Engineer: The target is a lysozyme inhibitor LprI N-terminal domain-containing protein from Rhodobacterales.

Target sequence: MGALFCVATGAYALPNTPSERLRAFADCAGRFSALEEHQRLFDGPLSAQTARQVQFLNDLIAAMLPDAQETGREVLSWRIDAKFAQAALLQQAVFGTDNRRANRAQVLATQYIQGCRSLLPGV

Starting nanobody, numbered sequentially along the chain: QLQLVESGGGLVQAGGSMRLSCAASGFSSFAAMGWHRQAPGKQRELVAKIALGNTLYDDSVKGRFTISRDNTKNTVYLQMNSLKVEDTAVYYCAALRMGSFSFTNYWGQGTQVTVSS

Folding the sequences together gives this model.
Amino acid sequence: MGALFCVATGAYALPNTPSERLRAFADCAGRFSALEEHQRLFDGPLSAQTARQVQFLNDLIAAMLPDAQETGREVLSWRIDAKFAQAALLQQAVFGTDNRRANRAQVLATQYIQGCRSLLPGV
Amino acid sequence: QLQLVESGGGLVQAGGSMRLSCAASGFSSFAAMGWHRQAPGKQRELVAKIALGNTLYDDSVKGRFTISRDNTKNTVYLQMNSLKVEDTAVYYCAALRMGSFSFTNYWGQGTQVTVSS
């Protein structure tokens, strides 16, 4: 799986290293955390669903960390960076004054979240 | 079927006032609602947007236009005061729906506002 979030090829593509999986889980946990916080302002039931997805990803990360090459601090930094990146896209999509930039942010935010769906159990 | 239903456009003299309304028919929760306009020969531009009580205005309308929202009716309003000929445009209501895996813009069909000198 060369591009972790750009192309879904059905089942998991092989080979895929533990480090690549850990990075993907951290990225998606961060992006879903940003989404959950935004949703909480508008739609409590929807944000609760998203929070369960964040918890699932965090549990996977916690299970992988003891055997990982990466430290917990490194993985946390990946999650935080992804959260801020997604929050910036959501902010621009919702509040942006430049119509073209806001539309692009909306598309990108959607693409990142949809790319993460392949990492989650059925909802 | 989800639709945005606009009302209020028309003809008004420069210096006058006009109020636009836009109601969302069908049930939905929107993250943001707002107004865009398109003048003849120009691109559609944001006029005002409201999200969670936070308002945002294009510089050309600040101090003259006021956006407000009634969430109990899924309705957004644009109060336009001190109208200028340059405000002549088709005004479009817009709403952004934030779903689990999609963010969708909905648009009204537009209402003409004409400001005469």
């Amino acid at each position: 799986m060369g591009a972790l979030f750009c192309v879904a090829t059905g089942a998991y593509a092989l080979p895929n290293t533990p480090s690549e999986r850990l990075r993907a889980f951290a990225d998606c946990a961060g992006r879903f955390s940003a989404l959950e916080e935004h949703q909480r302002l508008f739609d409590g039931p929807l944000s609760a669903q998203t929070a369960r997805q964040v918890q699932f990803l965090n549990d996977l990360i916690a299970a992988m960390l003891p055997d990982a090459q990466e430290t917990g601090r490194e993985v946390l930094s990946w999650r935080i960076d992804a959260k801020f990146a997604q929050a910036a896209l959501l902010q621009q999509a919702v509040f942006g004054t430049d119509n073209r930039r806001a539309n692009r942010a909306q598309v990108l935010a959607t693409q990142y979240i949809q790319g993460c769906r392949s990492l989650l159990p059925g909802v | 079927q989800l639709q945005l239903v606009e009302s209020g456009g028309g003809l008004v003299q420069a210096g006058g006032s006009m109020r636009l309304s836009c109601a969302a028919s069908g049930f939905s929760s929107f993250a943001a609602m707002g107004w865009h306009r398109q003048a003849p020969g120009k691109q559609r531009e944001l006029v005002a947007k409201i999200a969670l009580g936070n308002t945002l205005y294009d510089d050309s309308v600040k101090g003259r236009f006021t956006i407000s929202r009634d969430n109990t009716k899924n309705t957004v309003y644009l109060q336009m005061n001190s109208l200028k000929v340059e405000d002549t445009a088709v005004y479009y209501c817009a709403a952004l729906r934030m779903g689990s895996f999609s963010f969708t813009n909905y648009w009204g069909q537009g209402t003409q506002v004409t400001v005469s000198s």

Analyst: Binding effects are predicted from modelled interfaces, so structures and outcomes alike are computed rather than measured.

Engineer: The first round puts phenylalanine in place of Lys49, in the binder's CDR2. What is the outcome?

Analyst: The starting design has no reliable pose, so its residues' contacts are unknown. Predicted binding is impaired. The variant's pose is also uncertain, leaving the cause open.

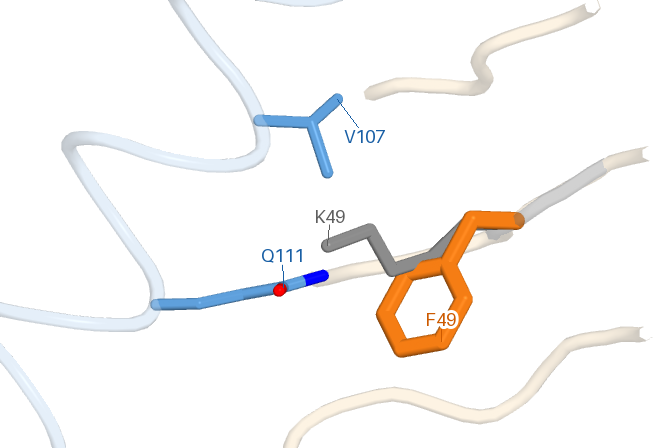
Phenylalanine (orange) in place of Lys49 (gray), with target Val107 and Gln111 (blue) and the old binder overlaid on the new pose. Throughout, dashed lines are the polar contacts of just the one model drawn; the text follows the consensus of the predictions, so the two can differ.

Engineer: What is the net effect of valine in place of Leu96, in CDR3?

Analyst: A net loss in predicted binding. Valine is shorter, but no dependable pose shows whether reach matters.

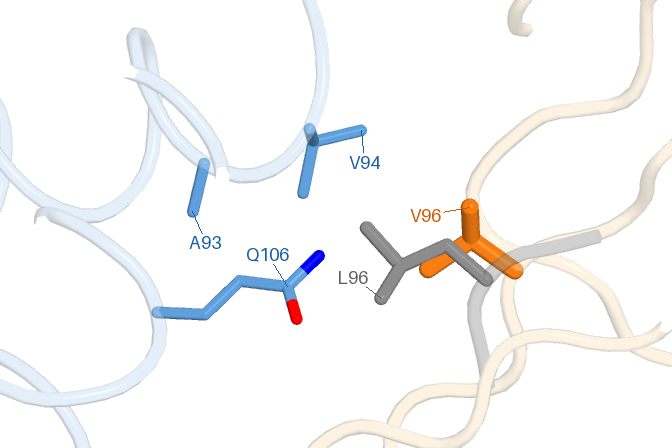
Valine in place of Leu96, with target Ala93, Val94 and Gln106.

Engineer: How does the binder fare with tyrosine in place of Lys49?

Analyst: It is expected to bind more weakly than the incumbent, our best design so far. Its placement stays unresolved.

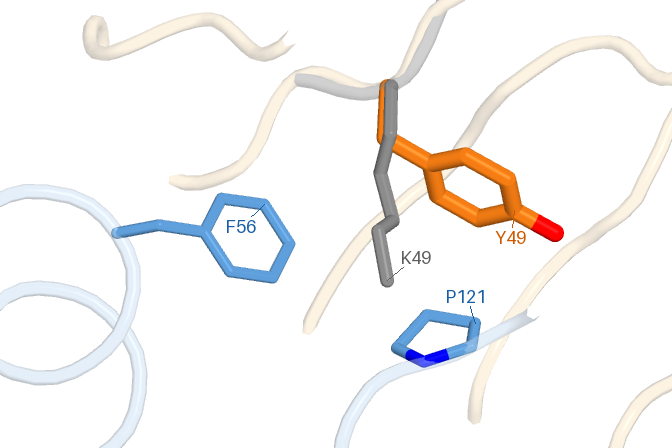
Tyrosine in place of Lys49, with target Phe56 and Pro121, the old binder overlaid on the new pose.

Engineer: Does leucine in place of Lys49 cost affinity?

Analyst: Yes, predicted affinity falls, again without trustworthy contacts. Three uncharged replacements all trail lysine, suggesting that its amino group matters.

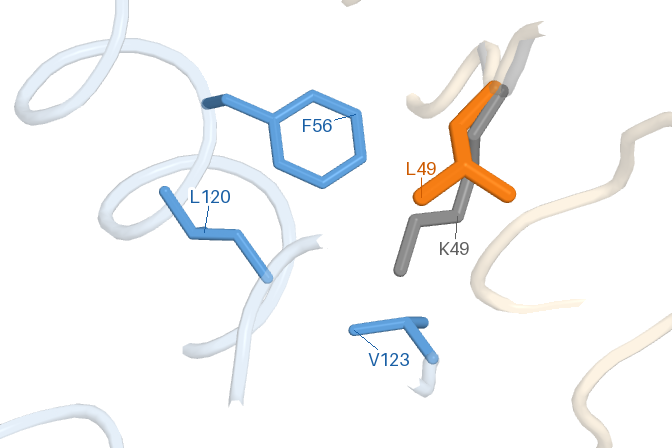
Leucine in place of Lys49, with target Phe56, Leu120 and Val123, the old binder overlaid on the new pose.

Engineer: Characterise asparagine in place of Phe103, in CDR3.

Analyst: Modelled binding is impaired. The pose is unsettled, so lost hydrophobic surface is only a possible reason.

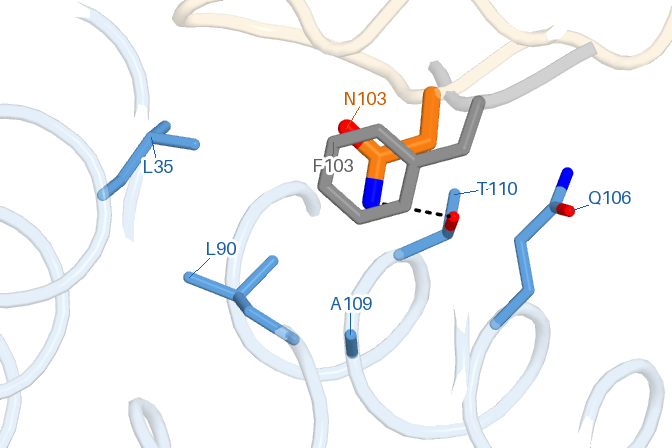
Asparagine in place of Phe103, with target Leu90, Gln106 and Ala109.

Engineer: And the net effect of threonine in place of Phe103?

Analyst: A computed loss. This is another smaller, polar residue, with no reliable contacts to explain the result.

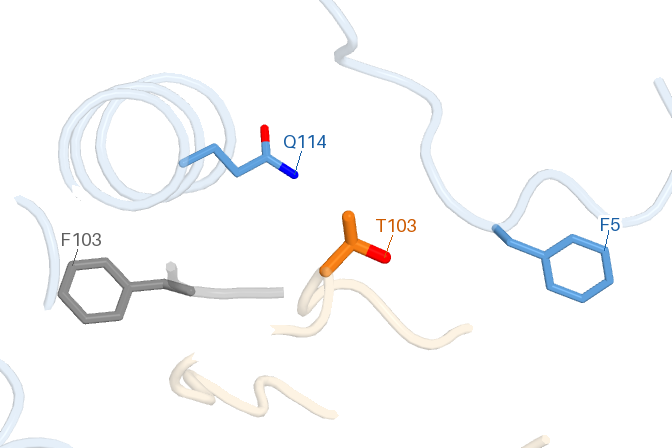
Threonine in place of Phe103, with target Phe5 and Gln114, the old binder overlaid on the new pose.

Engineer: How do two CDR3 changes together compare: glutamine in place of Met98 and leucine in place of Phe103?

Analyst: The variant is predicted to bind more weakly than the incumbent. Its pose is doubtful, and neither change can be blamed individually.

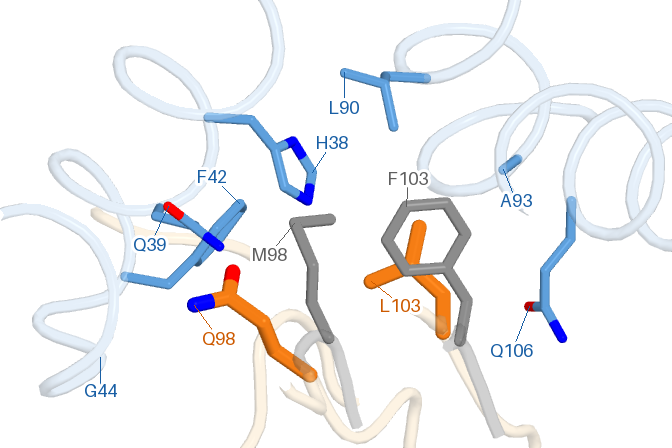
Glutamine in place of Met98 and leucine in place of Phe103, with target Gln39, Phe42, Leu90 and Gln106.

Engineer: Does the binder lose affinity with glycine in place of Met98?

Analyst: Yes, in the prediction. Removing the side chain may cost packing or loosen the loop, though the structure is too uncertain to say.

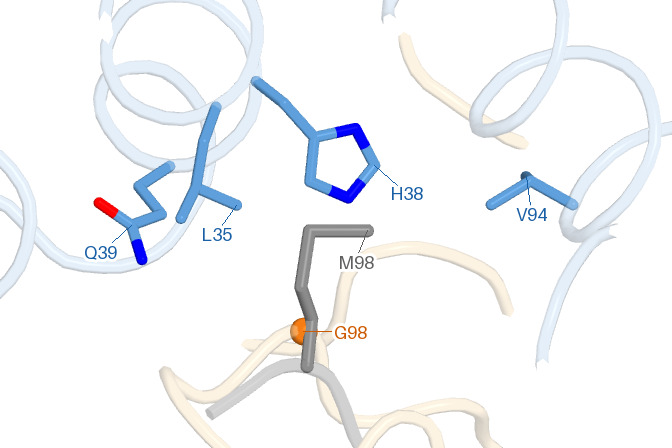
Glycine in place of Met98, with target Leu35, His38, Gln39 and Val94.

Engineer: What comes of glycine in place of Phe30, in CDR1, with glutamate in place of Leu52, in CDR2?

Analyst: Predicted binding is impaired, so the starting design remains the incumbent. Two hydrophobic side chains go at once, and no clear pose separates their effects.

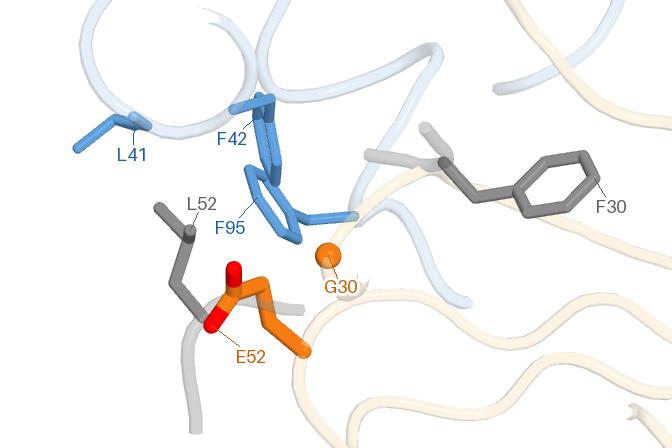
Glycine in place of Phe30 and glutamate in place of Leu52, with target Leu41, Phe42 and Phe95.

Engineer: Back in CDR3, what is the net effect of glycine in place of Phe103?

Analyst: A modelled loss, with contacts still unclear. Alongside asparagine and threonine, it suggests this position needs hydrophobic bulk.

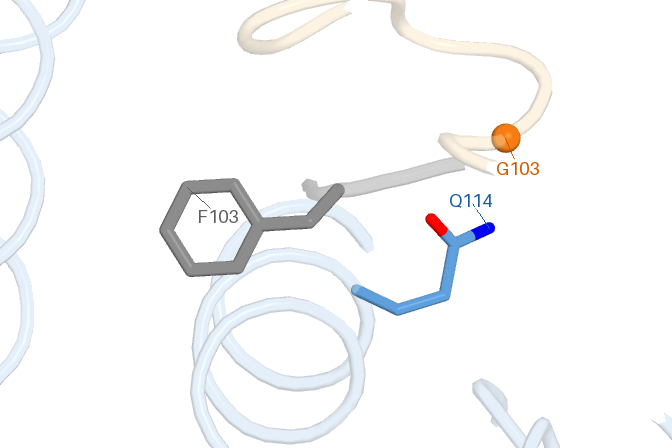
Glycine in place of Phe103, with target Gln114, the old binder overlaid on the new pose.

Engineer: How does the binder fare with tyrosine in place of Phe30 and leucine in place of Phe103?

Analyst: It is predicted to bind more tightly and becomes the incumbent, carrying both changes forward. The pose is now credible. Binder Leu103 rests against target Leu90 and Gln106, while its backbone hydrogen-bonds to Gln106 and Thr110. Binder Tyr30 only grazes target Phe42. Leucine may fit this helical surface better than a rigid ring, but this round isolates neither change, and leucine lost when paired with Gln98.

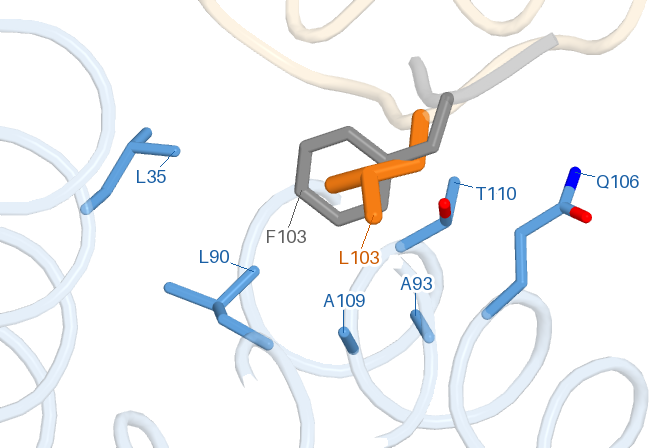
Leucine in place of Phe103, with target Leu90, Gln106, Ala109 and Thr110.

Engineer: Does serine in place of Tyr30, with its faint contact to target Phe42, cost affinity?

Analyst: Yes, predicted affinity drops, and the pose becomes unreliable. That faint contact hardly explains it; perhaps an aromatic ring supports the shape of CDR1.

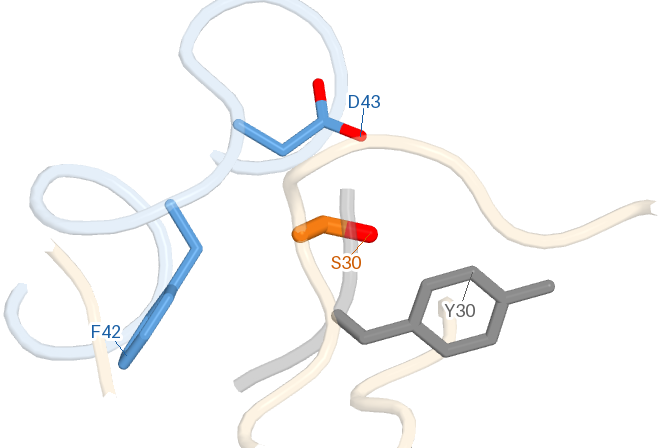
Serine in place of Tyr30, with target Phe42 and Asp43.

Engineer: Characterise tyrosine in place of Leu96, in CDR3.

Analyst: The incumbent's leucine lies against target Val94 and Gln106. Predicted binding is severely impaired, and no dependable pose remains. Since valine also lost earlier, the site probably suits leucine's size and shape, with little room for a ring.

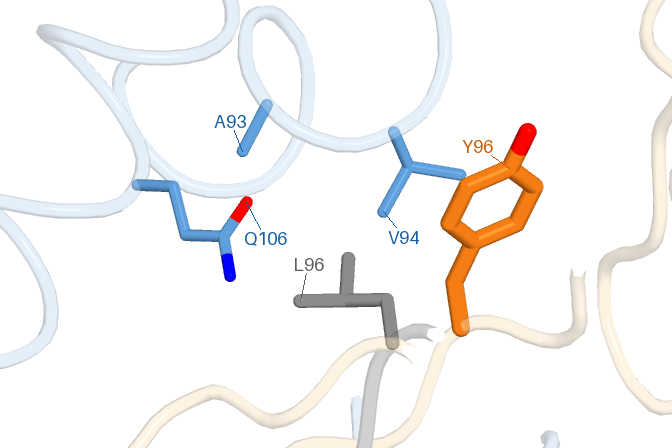
Tyrosine in place of Leu96, with target Ala93, Val94 and Gln106.

Engineer: What is the net effect of threonine in place of Asn105, also in CDR3?

Analyst: The asparagine hydrogen-bonds to target Gln106. The change brings a large predicted gain and joins the incumbent. Threonine keeps a hydrogen bond to the same partner, and binder Leu103 now also reaches target Ala109. Threonine's branched side chain may steady the backbone and seat the loop more closely.

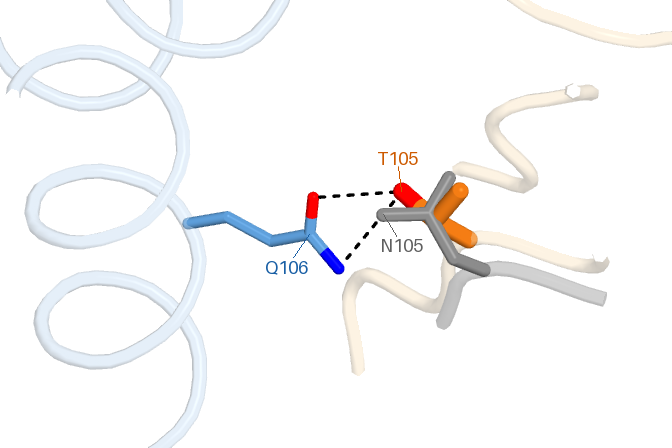
Threonine in place of Asn105, with target Gln106.

Engineer: How does tryptophan in place of Arg97, in the same loop, compare?

Analyst: The arginine forms a salt bridge with target Asp43. The variant is expected to bind more weakly, so arginine stays. Tryptophan merely brushes target Leu46, probably a poor exchange for a charge pair.

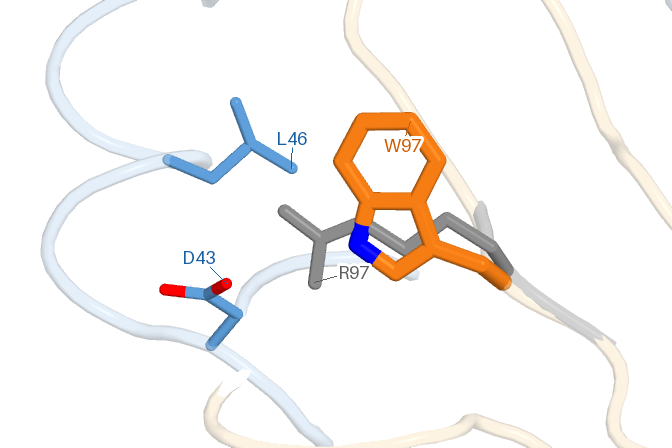
Tryptophan in place of Arg97, with target Asp43 and Leu46.

Engineer: Does the binder lose affinity with phenylalanine in place of Tyr30, which just skims target Phe42?

Analyst: No, it gains predicted affinity, and this return to the starting residue is kept. Contact with target Phe42 stays marginal, but binder Ser29 now presses against target Asp43, and binder Asn54 against target Phe95. Dropping the hydroxyl may help indirectly, by letting the loops settle.

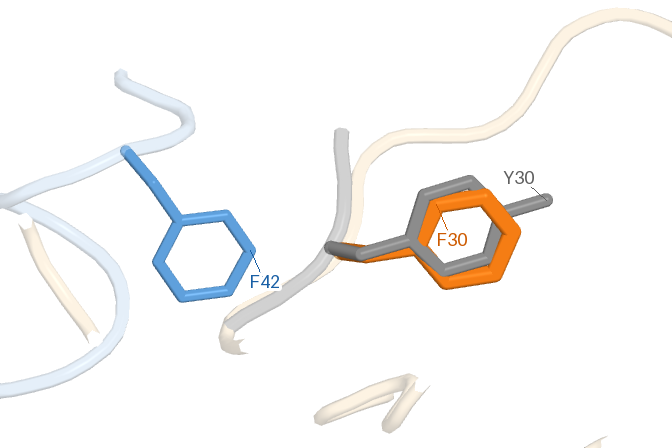
Phenylalanine in place of Tyr30, with target Phe42.

Engineer: Which design ranks highest overall?

Analyst: This one: QLQLVESGGGLVQAGGSMRLSCAASGFSSFAAMGWHRQAPGKQRELVAKIALGNTLYDDSVKGRFTISRDNTKNTVYLQMNSLKVEDTAVYYCAALRMGSFSLTTYWGQGTQVTVSS

It differs from the start by leucine in place of Phe103 and threonine in place of Asn105. Its predicted binding is far better, and its interface is confidently modelled.

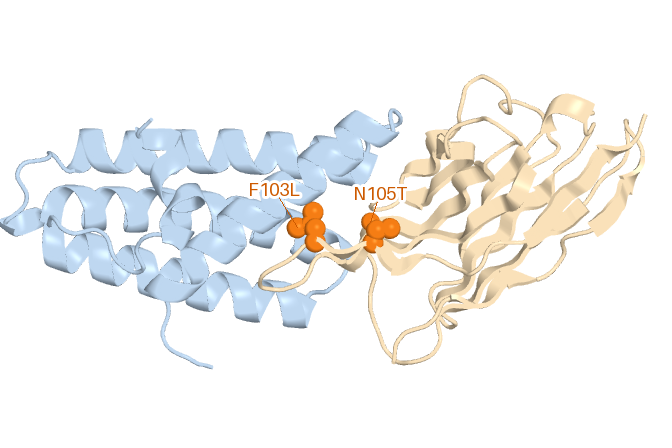
The final complex, with the target pale blue, the binder pale orange, and binder Leu103 and Thr105 as orange spheres.

Engineer: What does this target want from a binder?

Analyst: The predictions favor a CDR3 that lays hydrophobic side chains along the target's helices. Binder Leu96 meets target Val94 and Gln106; Met98 meets target Leu35, His38, Gln39 and Phe42; Phe101, never varied, meets target Phe32, Ile113, Arg117 and Leu120; and Leu103 meets target Leu90, Gln106 and Ala109. Backbone hydrogen bonds accompany this packing, and a compact polar threonine at binder position 105 suits target Gln106.

In CDR2, Ala51, Leu52, Asn54 and Leu56 gather around target Phe95. Binder Lys49 hydrogen-bonds to the backbone of target Val94 and Gly96, which may explain why its replacements lost. Arginine is favored at binder position 97, near target Asp43, and phenylalanine at 30, despite little direct contact.

On the binder, the predictions argue against hydrophobic replacements for Lys49 or Arg97, shrinking or enlarging Leu96, stripping away Met98's side chain, and putting small residues at positions 30 or 103.